# Replacements in a minibinder against a rhodanese domain-containing protein

The target was a rhodanese domain-containing protein from Methylobacterium gnaphalii.

Target sequence: MHNTGLLDPSALSERWLVLDARSAENYRLGHWPRAIRVPVTDWETMAKQTNTDLAQDRHWRGSIGALGIDGRRPVAVYDDGRMTEAARVWFILQHFEWLPPSSMAAGPF

Starting binder sequence: SRREFEKNFLEQLKENVKLYEEDIKDIEEILKNVKLSPDDRKLYEDELKLTKDDVKEFKGNIKILEKKLAQ

Predicted starting complex, target first:
């Protein structure tokens, strides 16, 4: 089930990158078309470690880009509805300025 | 460490490819087994092409990262 009150899937499919901040299990049960799954817990763990923290700008940018997140298209991030996981992804992407002006944290799936 | 960082992202990329490949299989089954209107068939065919293109790109990135980790 997706949250059409916050997102129009047909409008997102052509110009937007959609990030799924949920578990792989929930992703398999149903997800937005071509959503890129982001393992938020792993990202937070890496962000807290000295050798992989957000000061490692080049490596974060290269690795996130390899997942298809390129900073050029607006990004919509969704989670299970608590907003905490989506906000965590948003914070990291905002740090690297990879959220074009029309990007949004979309809340529940 | 830098090597630990790269290993974690390699695992993430492989997981995303696996999820996309499951989507490809599901779309192919729909296109094969379900009677679709012309408009719906086009929607699934377009999604299938885009998903396959993304997997090809992700697999290329996996090979690059695996070579870096082998050095």
């Amino acid at each position: 089930m997706h949250n059409t009150g916050l997102l129009d899937p047909s409008a997102l499919s052509e110009r937007w990158l959609v990030l799924d901040a949920r578990s792989a299990e929930n992703y398999r049960l149903g997800h937005w078309p071509r959503a890129i799954r982001v393992p938020v817990t792993d990202w937070e763990t890496m962000a807290k470690q000295t050798n992989t923290d957000l000061a490692q700008d080049r490596h974060w940018r290269g690795s996130i880009g390899a997942l298809g997140i390129d900073g050029r298209r607006p990004v919509a991030v969704y989670d299970d509805g608590r907003m905490t996981e989506a906000a965590r992804v948003w914070f990291i992407l905002q740090h690297f300025e990879w959220l074009p002006p029309s990007s949004m944290a979309a809340g529940p799936f | 460490s830098r090597r630990e960082f790269e290993k974690n992202f390699l695992e993430q990329l492989k997981e995303n490819v696996k999820l996309y490949e499951e989507d490809i299989k599901d779309i192919e089954e729909i296109l094969k087994n379900v009677k679709l209107s012309p408009d719906d068939r086009k929607l699934y065919e377009d999604e299938l092409k885009l998903t396959k293109d993304d997997v090809k790109e992700f697999k290329g990135n996996i090979k690059i990262l695996e070579k870096k980790l082998a050095q």

All structures and binding outcomes described here were predicted by computation, and none was measured in an experiment.

Step 1. Y20Q ranked far worse than the starting design, which remained the baseline. Tyr20, in binder helix 1, had rested against target Arg34 and hydrogen-bonded to its backbone. The glutamine variant could not be placed reliably, perhaps because a flexible amide lacks the broad packing surface of a ring.

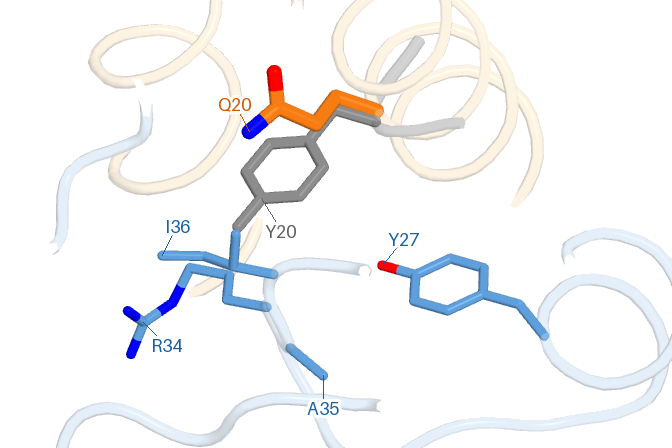
Y20Q overlaid on the baseline pose, with the old side chain gray, the new one orange, and target Tyr27, Arg34, Ala35 and Ile36 blue. Throughout, dashed lines are the polar contacts of just the one model drawn; the text follows the consensus of the predictions, so the two can differ.

Step 2. With R2P and D26K, both in helix 1, the modelled interface improved. Pro2 kept the arginine's contact with target His59, while Lys26 hydrogen-bonded to the backbone of target Arg28, where aspartate had made no lasting contact. Proline suits the start of a helix, and lysine can donate to a backbone carbonyl, so either could have helped. Both were carried forward.

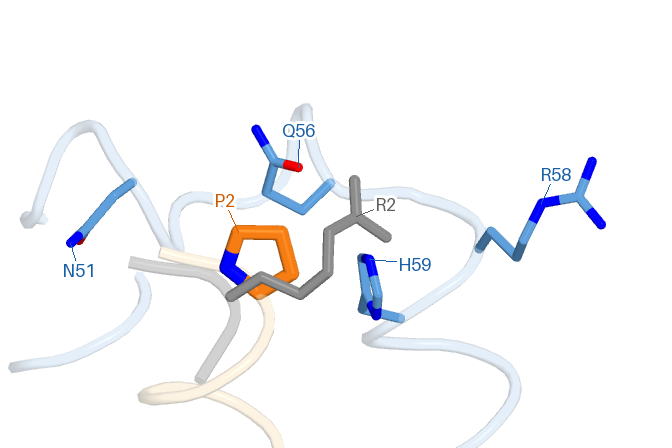
R2P beside target Asn51, Gln56, Arg58 and His59.

Step 3. P2Q with N61V underperformed severely in silico and was dropped. In the baseline, Pro2 touched target His59, and Asn61 in helix 2 lay against target Ala66 and bonded to its backbone. Valine's side chain cannot make that hydrogen bond, but no dependable pose emerged, and neither replacement could be blamed alone.

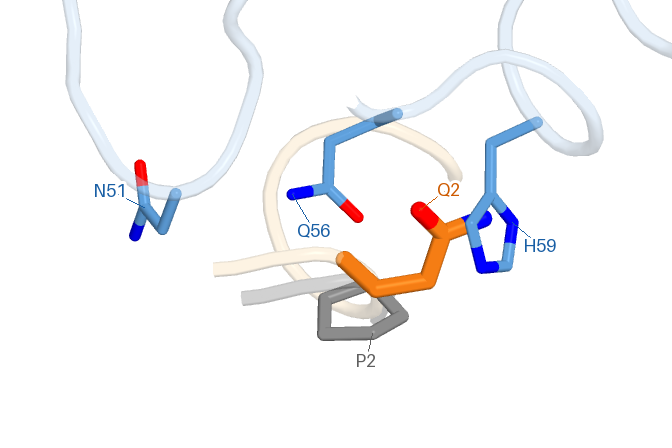
P2Q overlaid on the baseline pose, near target Asn51, Gln56 and His59.

Step 4. Y20Q, repeated on the updated baseline, lowered predicted affinity and was not kept. Gln20 retained neither the packing nor the backbone hydrogen bond at target Arg34, and binder Glu47 lost its salt bridge to the same arginine. A new contact between binder Phe58 and target Ile36 apparently did not compensate.

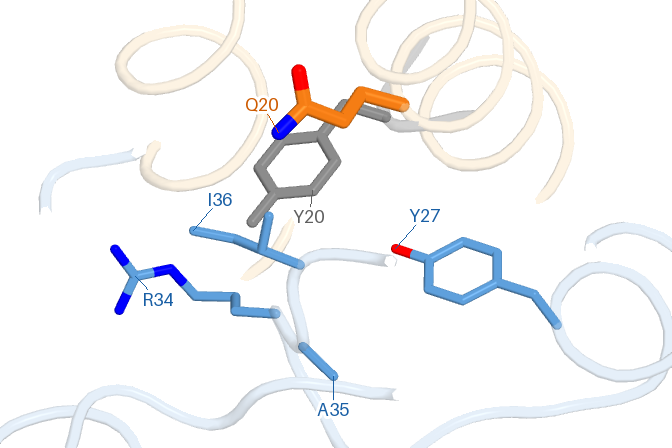
Y20Q with target Tyr27, Arg34, Ala35 and Ile36.

Step 5. L19F and I27A, in helix 1, together ranked worse and were discarded. Phe19 kept leucine's contacts with target Tyr27, Arg28 and Arg37 and added Ala24, and binder Phe9 gained target Ile64. Binder position 27 had no consistent partner in either form. However, target Arg28 lost its packing with binder Glu22 and its hydrogen bond from binder Lys26. The bulkier ring may have disturbed this patch, or alanine may have loosened the binder's own core.

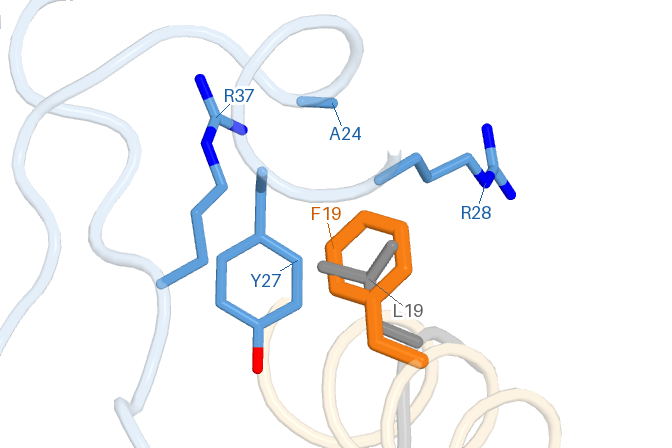
L19F among target Ala24, Tyr27, Arg28 and Arg37.

Step 6. P2Y with N16E was predicted to destabilize the complex greatly, so the baseline stood. Binder Pro2 had contacted target His59, and Asn16, midway along helix 1, had hydrogen-bonded to the backbone of target Arg37. The variant's placement was too uncertain to assign contacts. Glutamate is longer than asparagine and lacks its donor group, a plausible cause, although the tyrosine may also have contributed.

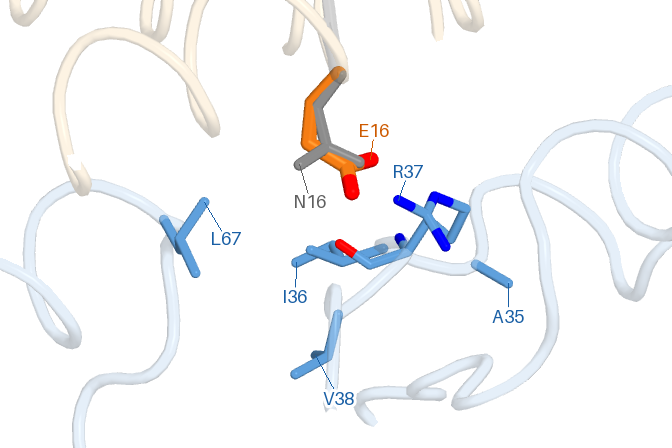
N16E overlaid on the baseline pose, near target Ile36, Arg37, Val38 and Leu67.

Step 7. Predicted affinity was far lower with E22Q, which was rejected. Glu22 in helix 1 had leaned on target Arg28 and formed a salt bridge with it, whereas the variant settled into no convincing arrangement. Glutamine has nearly the same shape but is neutral, suggesting that the negative charge mattered.

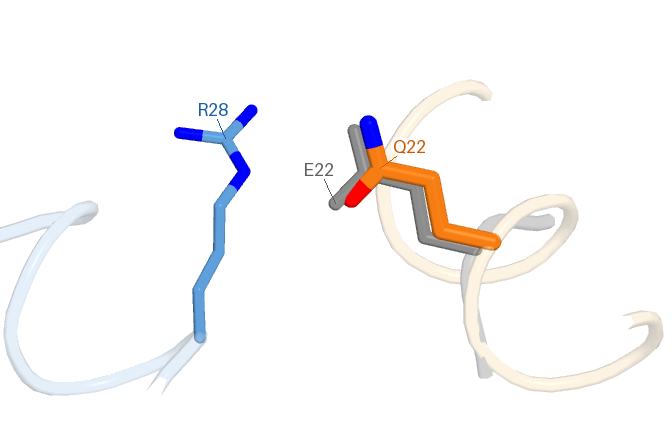
E22Q overlaid on the baseline pose, opposite target Arg28.

Step 8. Y44T left the ranking essentially unchanged and was not adopted. Tyr44 in helix 2 had only grazed target Leu6, and threonine made no persistent contact. The salt bridge from binder Glu47 to target Arg34 also disappeared, so neither interaction seemed essential.

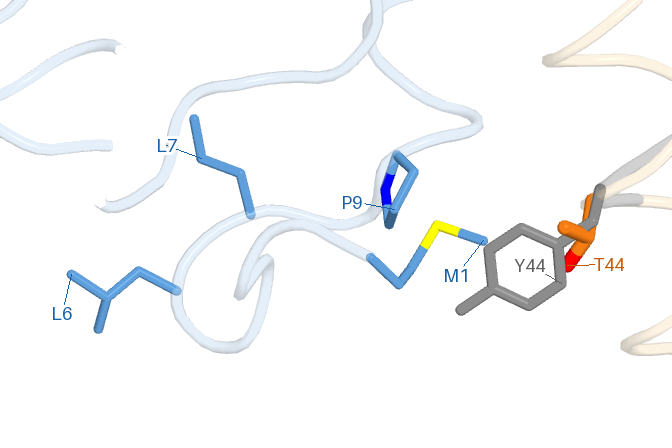
Y44T near target Met1, Leu6, Leu7 and Pro9.

Step 9. The modelled interface deteriorated with E22I, and glutamate was retained. Ile22 gave up both the packing and the salt bridge with target Arg28, and binder Lys26 lost its bond to that residue's backbone. Binder Lys18 no longer sat near the arginine's like charge, but any relief appeared insufficient. As in step 7, a neutral side chain was a poor substitute for the acid.

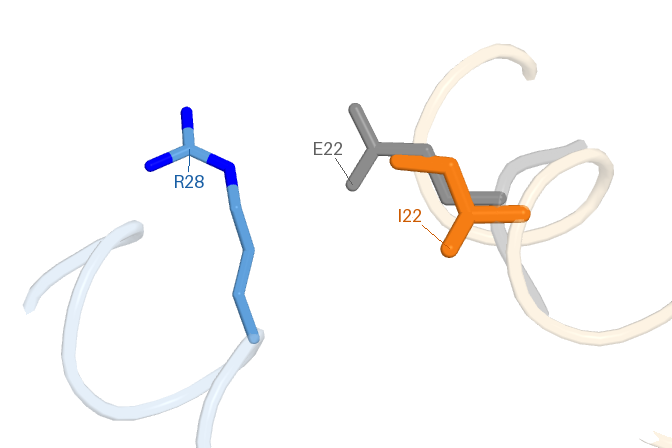
E22I opposite target Arg28.

Step 10. L13Y with Y20S ranked far worse and was set aside. In helix 1, Leu13 had nestled against target Ala66 and Leu67, and Tyr20 against target Arg34. No trustworthy pose was found for the variant. Losing the ring at position 20 fitted the earlier Y20Q results, which left the effect of a larger residue at 13 unresolved.

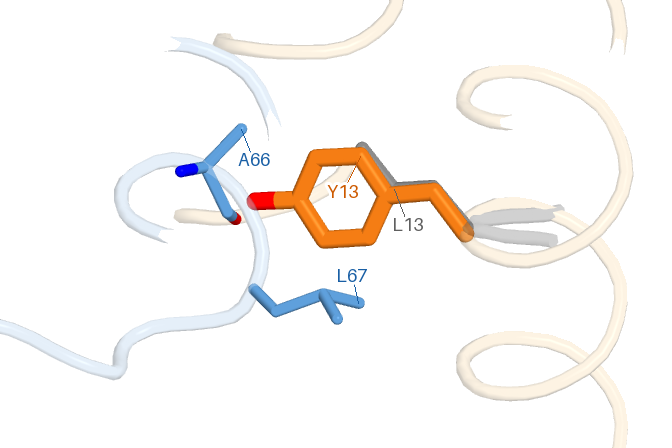
L13Y overlaid on the baseline pose, beside target Ala66 and Leu67.

Step 11. N16D underperformed the baseline by a wide margin in silico and was dropped. Binder Asn16 had bonded to the backbone of target Arg37, while the variant had no well-defined binding mode. Aspartate is about the same size but is charged and cannot donate a hydrogen bond. The site probably needed the neutral amide, consistent with the N16E pair in step 6.

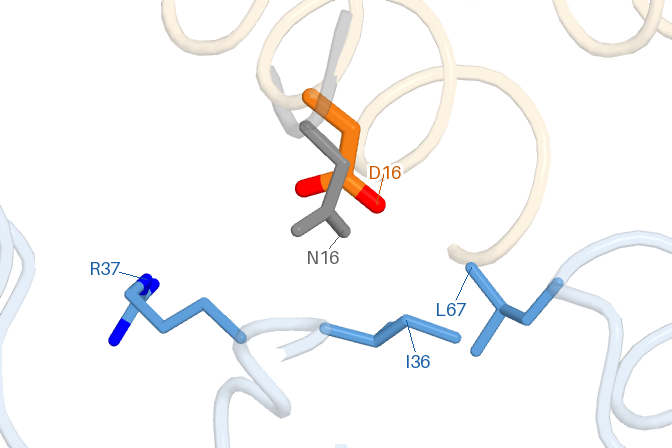
N16D overlaid on the baseline pose, near target Ile36, Arg37 and Leu67.

Step 12. Predicted affinity was far higher with D54Q, which entered the baseline. Asp54 in helix 2 had formed a salt bridge with target Arg34, yet Gln54 had no regular target partner. Elsewhere, binder Glu15 switched its salt bridge from target Arg28 to Arg37 and packed there, and binder Phe5 reached target Gln56. Removing the charge may have let helix 1 seat more favorably; the local contacts alone did not explain the gain.

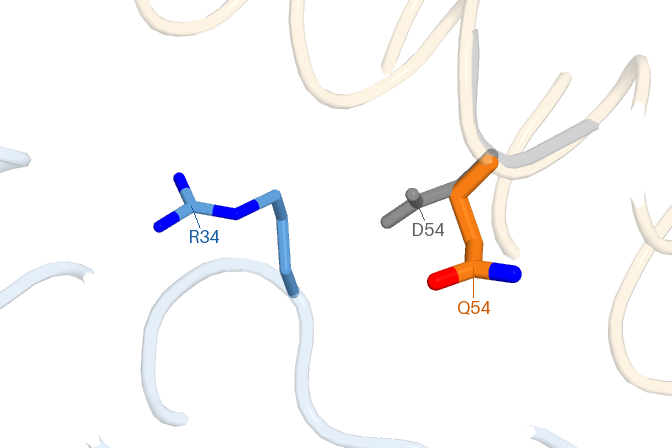
D54Q beside target Arg34.

Step 13. E6D ranked about level with the baseline and was not kept. Neither acid at this helix 1 position engaged the target steadily, which probably made its length unimportant. Binder Phe5 merely traded target Gln56 for Ser63.

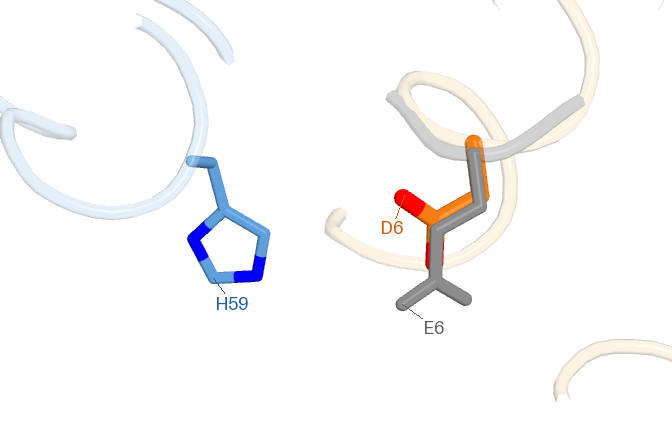
E6D near target His59.

Step 14. Y20Q, now on the baseline containing Gln54, was predicted to destabilize the complex, and tyrosine stayed. Instead of holding target Arg34, Gln20 only brushed target Tyr27, Ala35 and Ile36. Binder Gln54 picked up a hydrogen bond to the Arg34 backbone, but this seemingly could not replace the ring's packing.

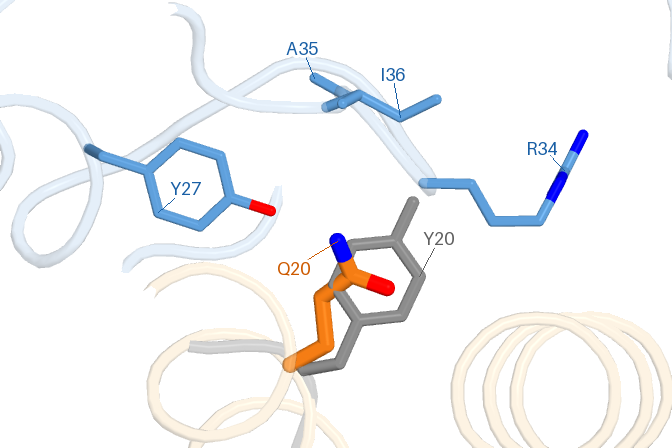
Y20Q amid target Tyr27, Arg34, Ala35 and Ile36.

Step 15. With E15D and N61A, the modelled interface deteriorated sharply, and both were discarded. Binder Glu15 had packed and paired with target Arg37, and binder Asn61 had held target Ala66. The variant could not be positioned with confidence. Aspartate might fall short of the arginine, and alanine lacks the amide that bonded to the target backbone, but their effects could not be separated.

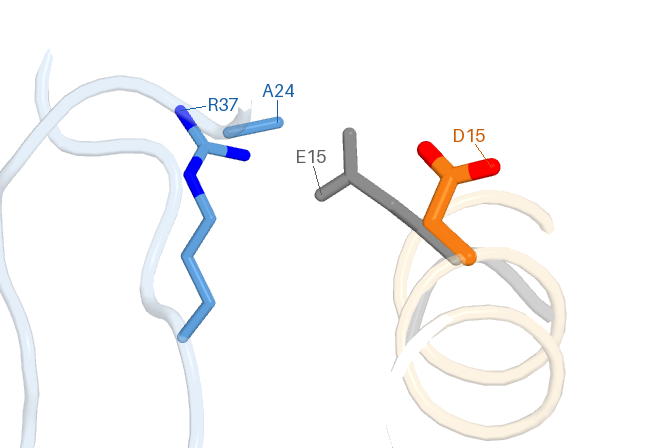
E15D overlaid on the baseline pose, near target Ala24 and Arg37.

Step 16. F9T outperformed the baseline in silico and was carried forward. Phe9 in helix 1 had spread across target Trp43, Met46, Trp60, Ser63 and Leu67. Threonine touched only Ser63 and Leu67 but added a hydrogen bond to the serine. The binder's N-terminus also rearranged: the Ser1 backbone bonded to target Gln49 instead of Asn51, Pro2 gained target Asn51 and Thr52, Glu4 lost its bond to target Asn51, and Phe5 left target Gln56. The hydroxyl pairing and this shift may have outweighed the lost aromatic surface.

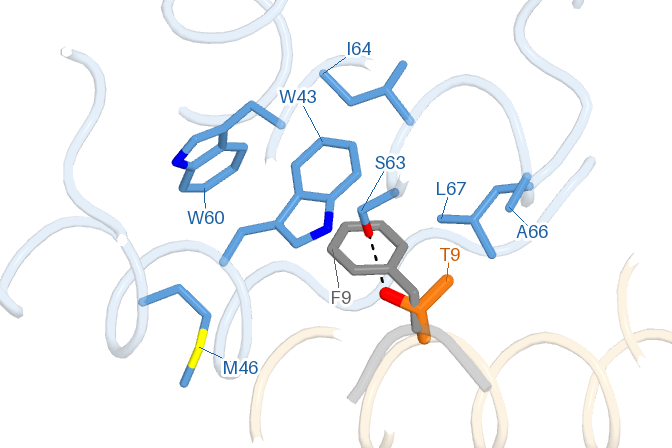
F9T among target Trp43, Met46, Trp60, Ser63 and Leu67.

Step 17. Predicted affinity held about steady with Y20F, leaving the baseline in place. Phe20 lost the backbone hydrogen bond but still lay against target Arg34 and also touched Ala35, while binder Glu22 stopped packing against target Arg28. Set beside the glutamine results, this suggested that the ring mattered more than its hydroxyl.

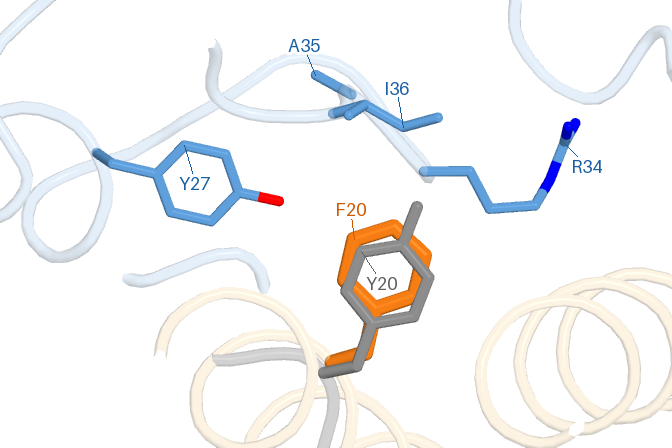
Y20F with target Tyr27, Arg34, Ala35 and Ile36.

Step 18. L19Y made no clear difference to the ranking and was not adopted. Like leucine, Tyr19 rested on target Tyr27 and Arg28. Binder Gln12 and Asn16 gained packing against target Arg37, but binder Glu15 lost its salt bridge there, Glu4 its bond to target Gln49, and Glu22 its packing on target Arg28. These changes may have cancelled out. Since a ring was tolerated here, bulk alone seemed unlikely to explain step 5.

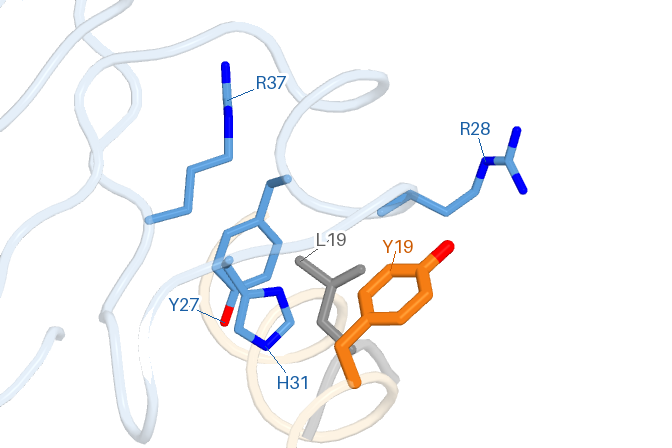
L19Y beside target Tyr27, Arg28, His31 and Arg37.

The best design came from step 16. It carried R2P, F9T, D26K and D54Q, had a confidently predicted interface, and ranked far better than the start.

Final binder sequence: SPREFEKNTLEQLKENVKLYEEDIKKIEEILKNVKLSPDDRKLYEDELKLTKDQVKEFKGNIKILEKKLAQ

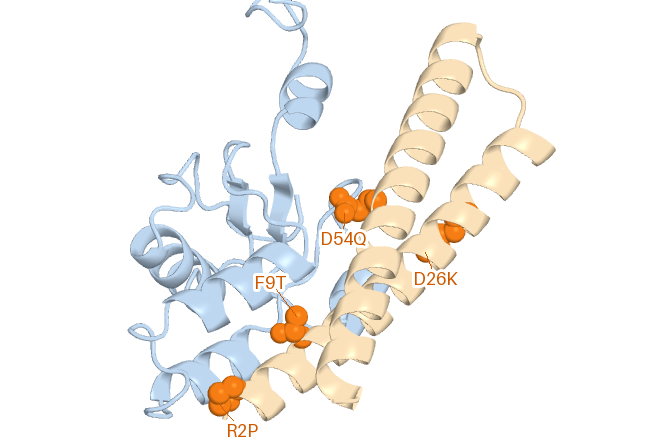
The whole final complex, with the target pale blue, the binder pale orange, and the side chains changed from the start as orange spheres.

Against this target, the predictions favored an aromatic ring at binder position 20 against target Arg34, asparagine at 16 for the backbone of target Arg37, and a negative charge at 22 facing target Arg28. They also preferred small, polar threonine to phenylalanine at 9, beside target Ser63, and neutral glutamine to aspartate at 54, so extra packing or a salt bridge was not always an advantage.

Binder Pro2, Leu13, Glu15, Lys26 and Asn61 were supported only by paired replacements, and the Lys26 hydrogen bond was absent from the final model. Binder Phe5, on the hydrophobic patch around target Met46 and Trp60, and Gln12 and Asp23, bonded to target Arg37 and His31 respectively, were never varied. Binder positions 6, 19 and 44 tolerated the single replacements tried. The predictions argued most clearly against removing the ring at 20, placing an acid at 16, or neutralizing 22.